Client: The target is a (2Fe-2S) ferredoxin domain-containing protein from Bacillota: MISIEVCVGSSCHLKGARDVIDAFNNEIKHHGLERKVFLTGAFCLGKCLNGVTIKIDDELILEVTPEIVPDIFQSRVLDVLGV

The starting binder is this nanobody, numbered sequentially along its chain: QVQLQESGGGLVQAGGSLRLSCAASGNVSSINSMGWYRQAPGKERELVASISSSGRTNYADSVKGRFTISRDNAKNTVYLQMNSLKPEDTAVYYCAALAIEFSGGNFILEDFDIYWGQGTQVTVSS

Folding the sequences together gives this model.
Amino acid sequence: MISIEVCVGSSCHLKGARDVIDAFNNEIKHHGLERKVFLTGAFCLGKCLNGVTIKIDDELILEVTPEIVPDIFQSRVLDVLGV
Amino acid sequence: QVQLQESGGGLVQAGGSLRLSCAASGNVSSINSMGWYRQAPGKERELVASISSSGRTNYADSVKGRFTISRDNAKNTVYLQMNSLKPEDTAVYYCAALAIEFSGGNFILEDFDIYWGQGTQVTVSS
Repeated sequence: MISIEVCVGSSCHLKGARDVIDAFNNEIKHHGLERKVFLTGAFCLGKCLNGVTIKIDDELILEVTPEIVPDIFQSRVLDVLGV
Repeated sequence: QVQLQESGGGLVQAGGSLRLSCAASGNVSSINSMGWYRQAPGKERELVASISSSGRTNYADSVKGRFTISRDNAKNTVYLQMNSLKPEDTAVYYCAALAIEFSGGNFILEDFDIYWGQGTQVTVSS
């Protein structure tokens, strides 16, 4: 199971965090991976300057936007699971 | 609905210590994480410390080594032990709770809410 944590918790990131969560949710549903991915939120995971910080397993990824979520999902979820 | 009640603020001399408490009530089963934010006069509210239900902690760089967050899951209460206090720690401290709703039958976040306490004043005199 792959864990994805999306940083929430400041007013400047609330709208951005929801959009990023929605984008990951869409990827999970599109690929039928609801039983292989844990998608959750967390308070402050690090620097949130020009986008949303996320954590996939033990790795922080900074400056995430909904537009780059499909690329992140390919490299960190699909390729890892071999699908 | 989640209600948060803070306590433990006050006036303290520089170098002193305070311990803040925040008790959560209401729909506490949805709480994933709790934490403390602070807001000094003329500044934006900033995260001080957070703790997840599994016990994972995060700290602002300005408080690392001086502040410790802990959680009593049975009481749905978080504590902030503040040691070696400095005048720049003077602020209103707010308890926060992150509540998460998952989709039925899986661990995919469906929604979240952030609840705030009313705040407690901490004043550190030089």

Consultant: All the structures and outcomes here are computed predictions about the interface, not measurements.

Client: Should the combination of L98T, N106H and I108F in the binder be avoided?

Consultant: Yes, predicted binding drops sharply. In the starting design, these CDR3 residues all touch the target: Leu98 lies against Val8, Ala42 and Phe43, Asn106 against Glu34, and Ile108 against Ile28, Val37 and Leu39. The variant cannot be placed reliably, and no single substitution can be blamed. The starting design remains the reference, the best so far, on which each variant is built.

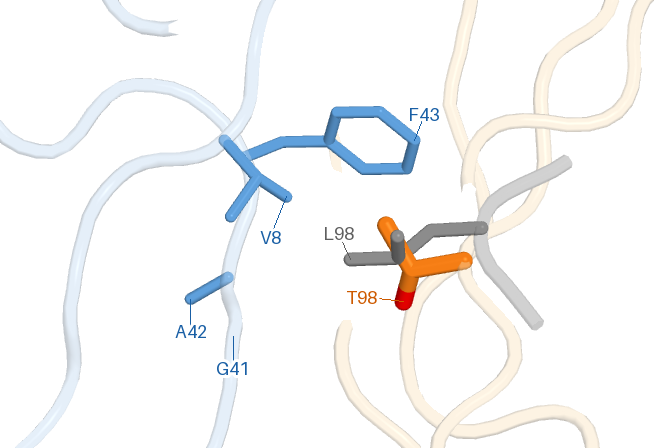
L98T is shown with the old side chain gray, the new one orange, and target Val8, Gly41, Ala42 and Phe43 blue. The close-ups each come from a single predicted structure, whose polar contacts are dashed; the discussion ignores those that don't recur across predictions.

Client: What is the expected binding outcome of G35Q?

Consultant: Probably much weaker binding. Gly35 in CDR1 only grazes target Phe43. Glutamine reaches that residue, but binder Ser33 and Ser50 lose it, and binder Arg56 loses its salt bridge to target Glu5. Glycine may leave room that the ring needs.

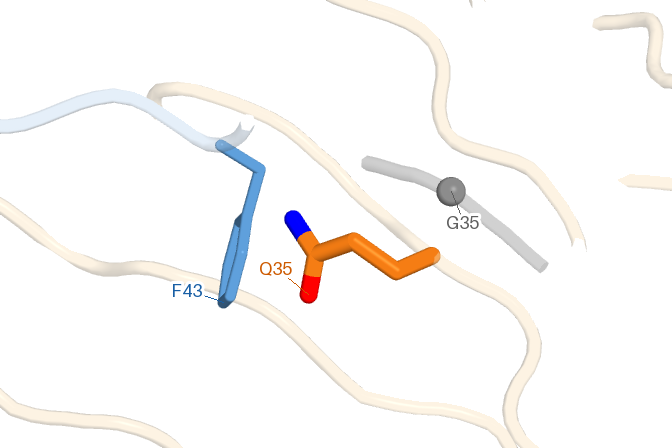
G35Q is shown beside target Phe43.

Client: Does the L109K variant bind more tightly or more loosely than the reference?

Consultant: Far more loosely, by prediction. Leu109 in CDR3 rests on target Ile21, Leu39 and Thr40, while its backbone hydrogen-bonds to Asn25 and the Leu39 backbone. Lysine yields no dependable complex, plausibly because its charge is costly to bury on this greasy patch.

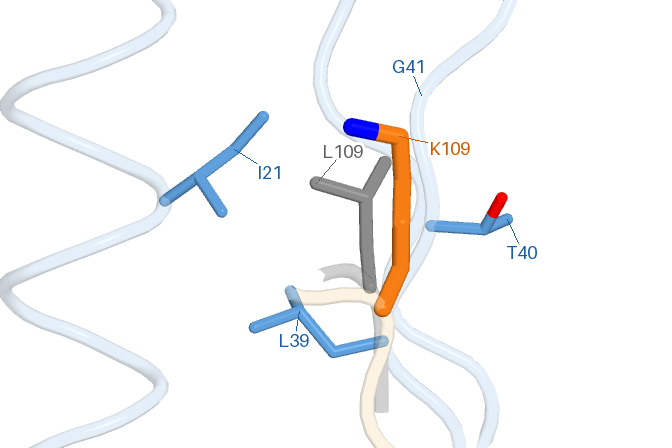
L109K is shown with target Ile21, Leu39, Thr40 and Gly41.

Client: Is A97M with F112W deleterious to binding?

Consultant: Yes, it is predicted to be severely deleterious. In CDR3, Ala97 hardly meets target Phe43, whereas Phe112 nestles among target Val8, Leu14, Arg18 and Ile21. Either larger side chain might overcrowd its site, but the variant's placement is too uncertain to tell.

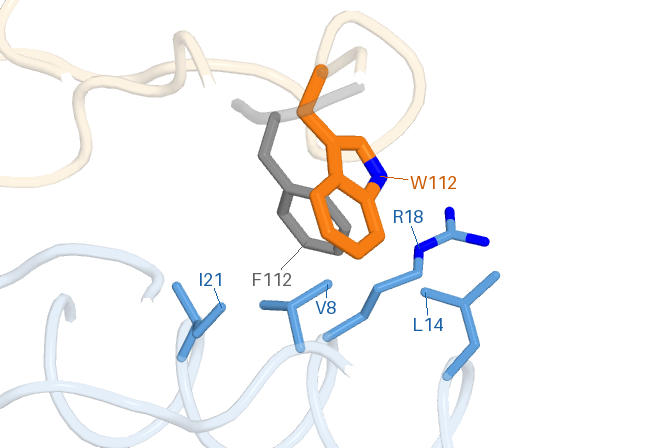
F112W is shown among target Val8, Leu14, Arg18 and Ile21.

Client: Explain how G35Y changes binding.

Consultant: It greatly erodes predicted binding, leaving no trustworthy bound arrangement. Like glutamine, tyrosine adds bulk beside target Phe43, again suggesting that this space should stay open.

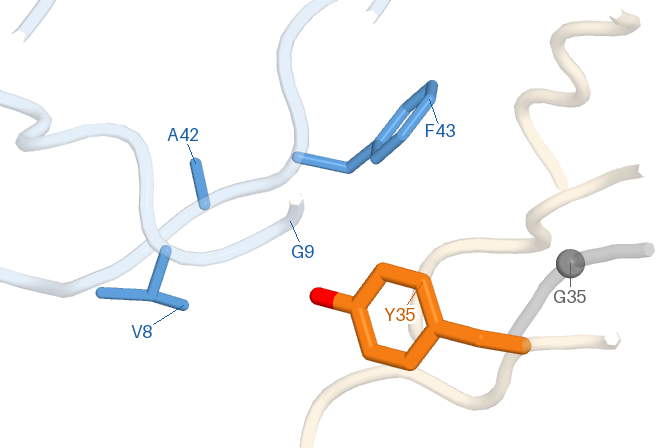
G35Y is shown near target Val8, Gly9, Ala42 and Phe43.

Client: Should G105E with L109K be avoided?

Consultant: Yes, expected binding falls steeply. In CDR3, Glu105 lacks glycine's backbone hydrogen bond to target Arg35, and Lys109 merely brushes target Ile21 and Asn25, giving up leucine's packing and backbone bonds. Since L109K is damaging alone, this says little about G105E.

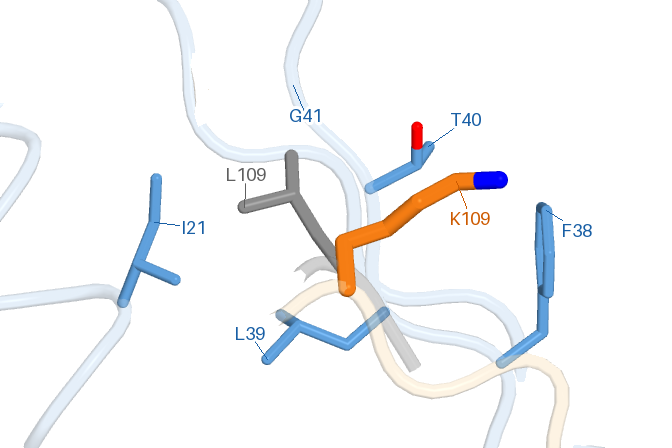
L109K is shown with target Ile21, Phe38, Leu39, Thr40 and Gly41.

Client: What outcome is expected from M34T with S52F?

Consultant: Probably improved binding. Ser52 in CDR2 has no steady target contact, but phenylalanine reaches target Ala42. Position 34 in CDR1 only skims target Phe43 either way, and binder Ser33 loses its packing there. The added nonpolar contact is a plausible cause, although neither substitution is tested alone. Both carry forward into the new reference.

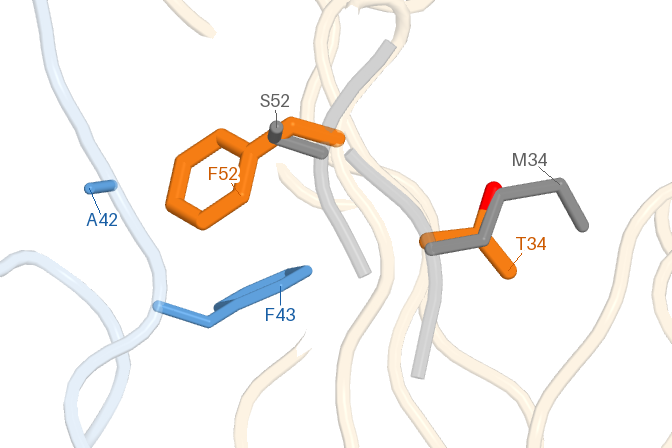
S52F and M34T are shown with target Ala42 and Phe43.

Client: Does a variant with F102V, L109F and I114Y bind more tightly or more loosely?

Consultant: Much more loosely in the model, and the binder shifts position. In CDR3, Val102 loses phenylalanine's contacts with target Phe38 and Thr40, while Phe109 lies on target Arg18 and Ile21, without leucine's backbone bonds. Binder Tyr114 gains a hydrogen bond to the target's Val8 backbone, which apparently cannot compensate.

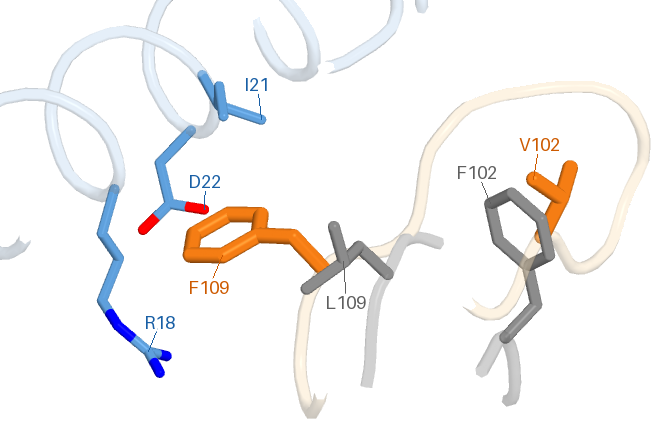
L109F and F102V are shown with target Arg18, Ile21 and Asp22, with the old binder laid onto the new pose.

Client: Is G35Y with F52K deleterious?

Consultant: Yes, strongly so in the prediction. Binder Tyr35 now presses on target Phe43 and hydrogen-bonds to its backbone. Binder Lys52 trades packing on target Ala42 for a salt bridge to Glu5, but binder Arg56 loses its own bridge there, and binder Leu47 loses Phe43. The new contacts seem to displace existing ones.

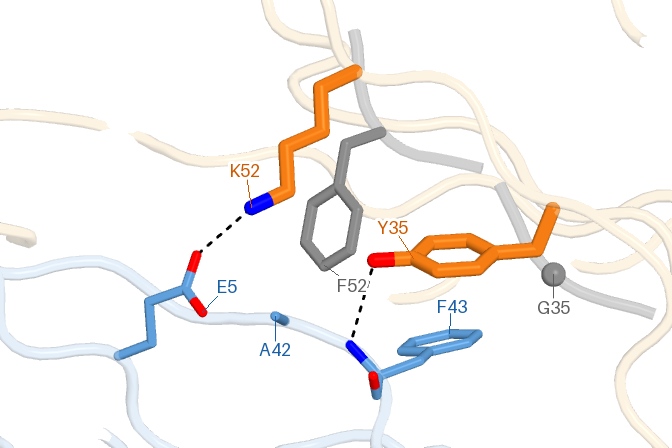
F52K and G35Y are shown with target Glu5, Ala42 and Phe43.

Client: Briefly, how does I108T change binding?

Consultant: It weakens computed binding greatly. Binder Ile108 fits against target Ile28, Val37 and Leu39, whereas threonine makes only glancing contact with Asn25 and Glu34. A smaller, polar side chain probably cannot fill that hydrophobic site.

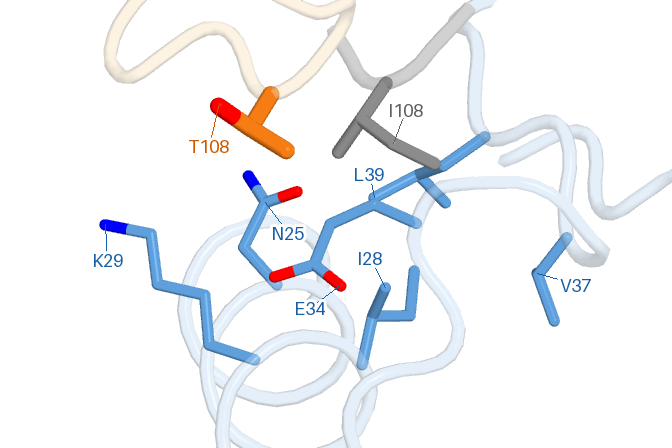
I108T is shown with target Asn25, Ile28, Lys29, Glu34, Val37 and Leu39.

Client: Should the combination of S33V, N106T and L109I be avoided?

Consultant: No, it boosts predicted binding. Val33 in CDR1 sits against target Phe43, which serine scarcely reaches. Binder Thr106 keeps the contact with target Glu34. Binder Ile109 retains target Ile21, Leu39 and Thr40 and the bond to Asn25, though not the backbone pairing with Leu39. Elsewhere, binder Asn32 gains a hydrogen bond to target Thr40, and several packing contacts are exchanged. Better nonpolar cover for Phe43 may help, but the credit cannot be divided. All three join the reference.

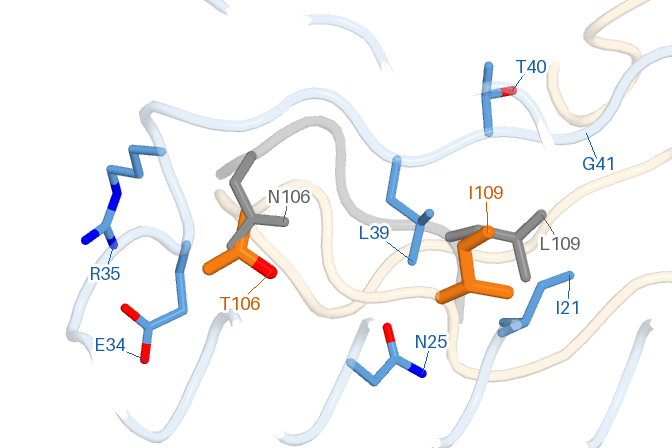
L109I and N106T are shown with target Ile21, Asn25, Glu34, Leu39 and Thr40.

Client: What is the expected outcome of V33L, T106H and I108V together?

Consultant: Probably greatly diminished binding. In this reference, binder Ile108 touches target Asn25, Ile28, Lys29 and Glu34, and valine keeps only Lys29. Binder His106 loses target Glu34, although Leu33 adds target Ala42. Shortening residue 108 may be costly, as with threonine, but it is not isolated here.

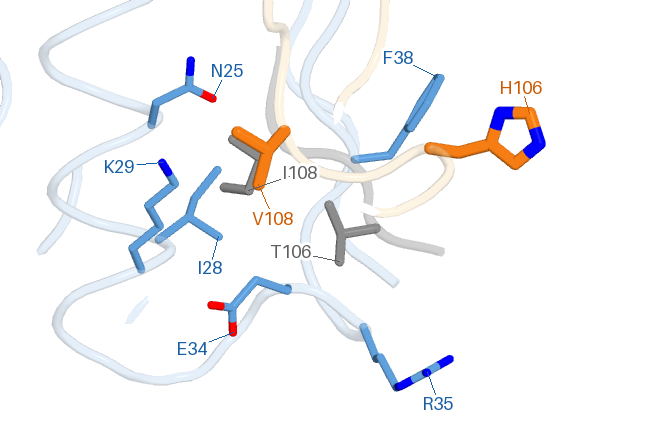
I108V and T106H are shown with target Asn25, Ile28, Lys29, Glu34 and Phe38.

Client: Does the F107G variant bind more tightly or more loosely than the reference?

Consultant: Neither; it is predicted to bind about as well. Phe107 in CDR3 covers target Met1, Arg35, Val37 and Phe38. Glycine gives that up, but keeps the backbone pairing with target Glu34 and adds one with Leu39. The backbone may matter more here than the ring. The reference keeps Phe107.

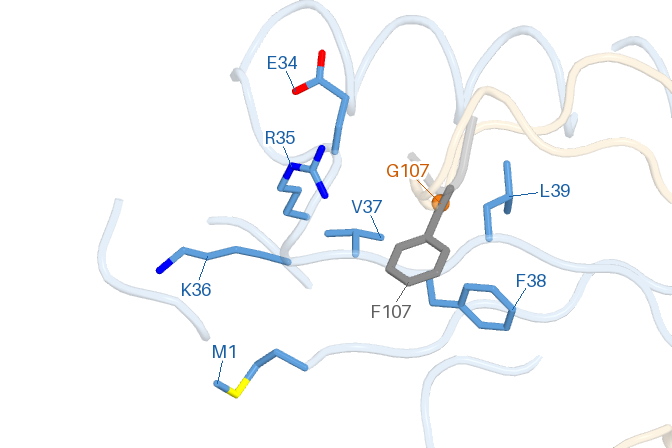
F107G is shown with target Met1 and Glu34 through Leu39.

Client: Is the combination of S50R, Y59F and I100V deleterious?

Consultant: Yes, modelled binding suffers badly. Arg50 in CDR2 reaches target Leu45 and hydrogen-bonds to the Phe43 backbone, where serine makes little contact. Binder residue 59 stays at the fringe of Leu45, Val100 largely loses isoleucine's contact with target Thr40, and binder Phe52 leaves target Glu5. Crowding by arginine or the lost packing could be responsible.

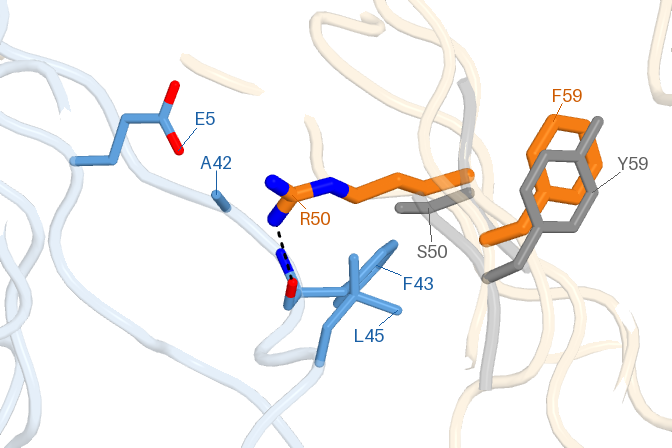
S50R and Y59F are shown with target Glu5, Ala42, Phe43 and Leu45.

Client: Explain briefly how A96T changes binding.

Consultant: It leaves predicted binding about as is. Both alanine and threonine at this CDR3 position touch target Phe43, so a little extra bulk seems tolerable. The substitution is not carried forward.

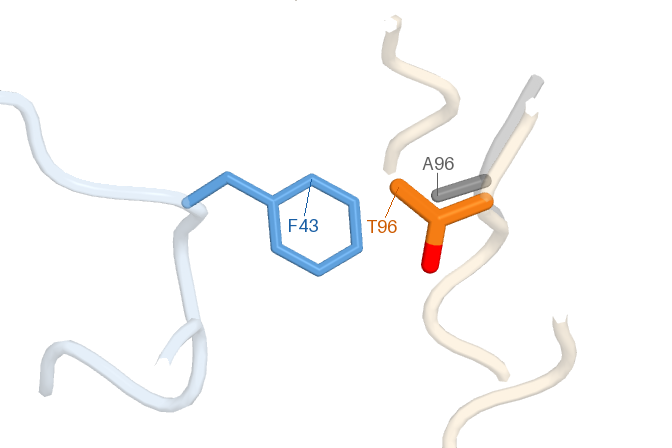
A96T is shown beside target Phe43.

Client: Should V33P with G35L be avoided?

Consultant: Yes, computed binding drops heavily, and no reliable complex emerges. Binder Val33 leans on target Phe43, with Gly35 at its edge. Proline could distort the binder's backbone and leucine could crowd the ring, but both explanations are inferences.

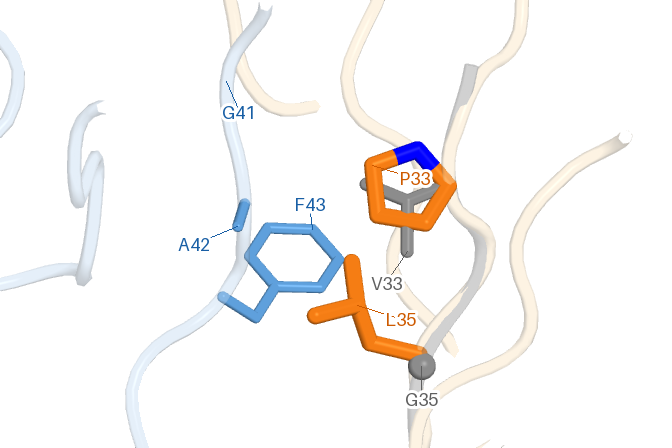
V33P and G35L are shown with target Gly41, Ala42 and Phe43, with the variant laid onto the earlier pose.

Client: What is the expected binding outcome of F102Y?

Consultant: Probably improved binding. Binder Tyr102 keeps the ring's contact with target Phe38 and adds hydrogen bonds to Thr40 and the Leu39 backbone, while binder Asn32 loses its bond to Thr40. The only chemical addition is a hydroxyl, which seems to find polar partners on the target's strand without sacrificing packing. This variant becomes the reference.

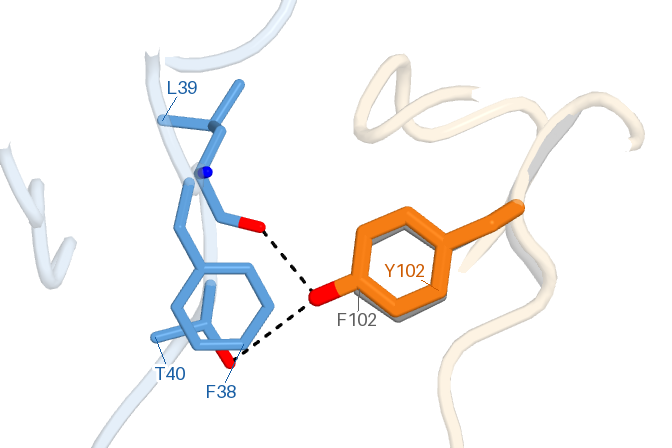
F102Y is shown with target Phe38, Leu39 and Thr40.

Client: Does F107S with I109A make binding tighter or looser?

Consultant: Far looser, according to the prediction. Binder Ser107 loses the ring's packing but hydrogen-bonds to the target backbone at Glu34 and Val37. Binder Ala109 keeps its backbone bond to target Asn25 but no longer reaches Ile21 or Leu39. Since F107G is tolerated, I109A is the likelier cause, though serine need not behave like glycine.

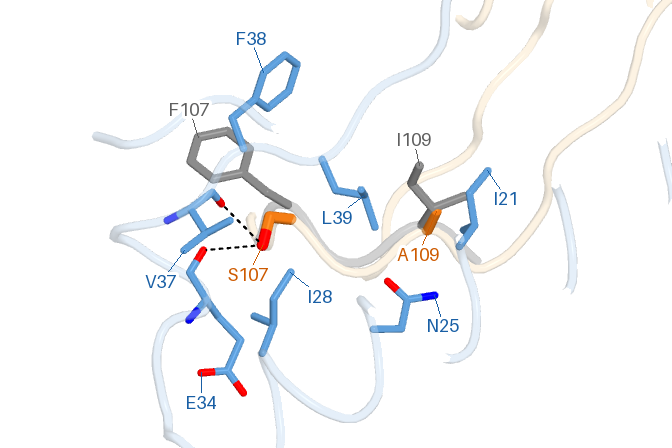
F107S and I109A are shown with target Ile21, Asn25, Glu34, Val37, Phe38 and Leu39.

Client: Is G105T deleterious to binding?

Consultant: No, it is predicted to be neutral. Binder Gly105 hydrogen-bonds to target Arg35 through its backbone, and threonine does so through its side chain, apparently an even trade. The reference keeps glycine.

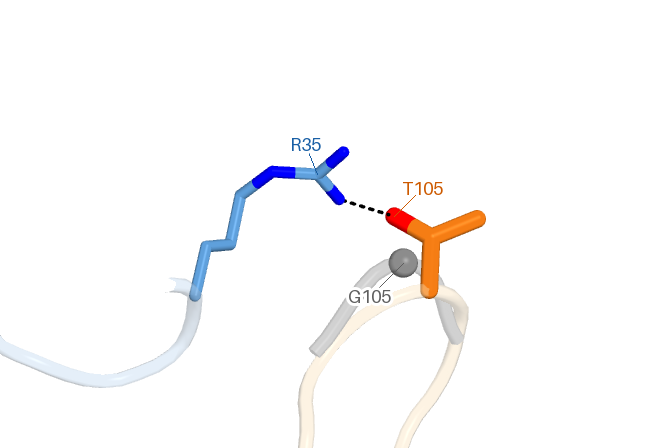
G105T is shown beside target Arg35.

Client: Which design is best overall?

Consultant: The one carrying S33V, M34T, S52F, F102Y, N106T and L109I, which has a confidently modelled interface and is predicted to bind far better than the start: QVQLQESGGGLVQAGGSLRLSCAASGNVSSINVTGWYRQAPGKERELVASIFSSGRTNYADSVKGRFTISRDNAKNTVYLQMNSLKPEDTAVYYCAALAIEYSGGTFIIEDFDIYWGQGTQVTVSS

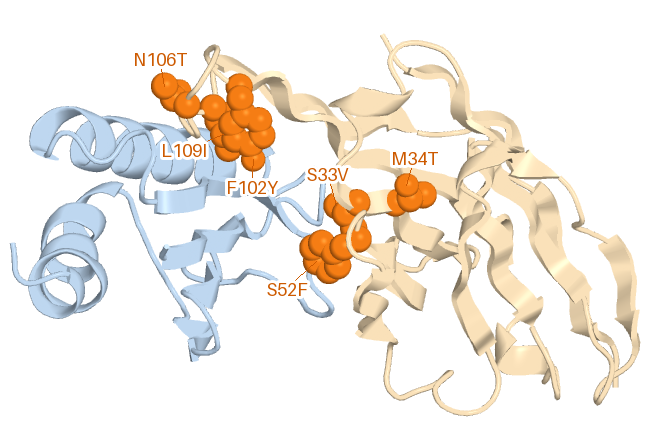
The whole final complex is shown with the target pale blue, the binder pale orange, and side chains that differ from the start as orange spheres.

Client: What does this target want from a binder?

Consultant: The predictions favor a hydrophobic CDR3 laid along the target's helix and neighboring strand. That means isoleucine at binder position 108, near target Ile28, and leucine or isoleucine at 109, against target Ile21 and Leu39. At binder position 102 they favor tyrosine, which combines packing on target Phe38 with hydrogen bonds. The best design also keeps Phe112 against target Val8, Leu14 and Ile21, and forms salt bridges from Asp111 and Asp113 to target Arg18 and from Arg56 to target Glu5, though no variant isolates these.

Around target Phe43, they favor a nonpolar pocket with room for the ring, lined by binder Val33, Tyr37, Leu47, Leu98 and Ile114, with Gly35 leaving space and Phe52 covering target Ala42. The binder appears to tolerate threonine at 96 or 105 and glycine at 107. The predictions argue against bulk at 35, lysine at 109 and threonine at 108, and, less directly, against shortening either isoleucine or adding polar contacts at the expense of existing packing.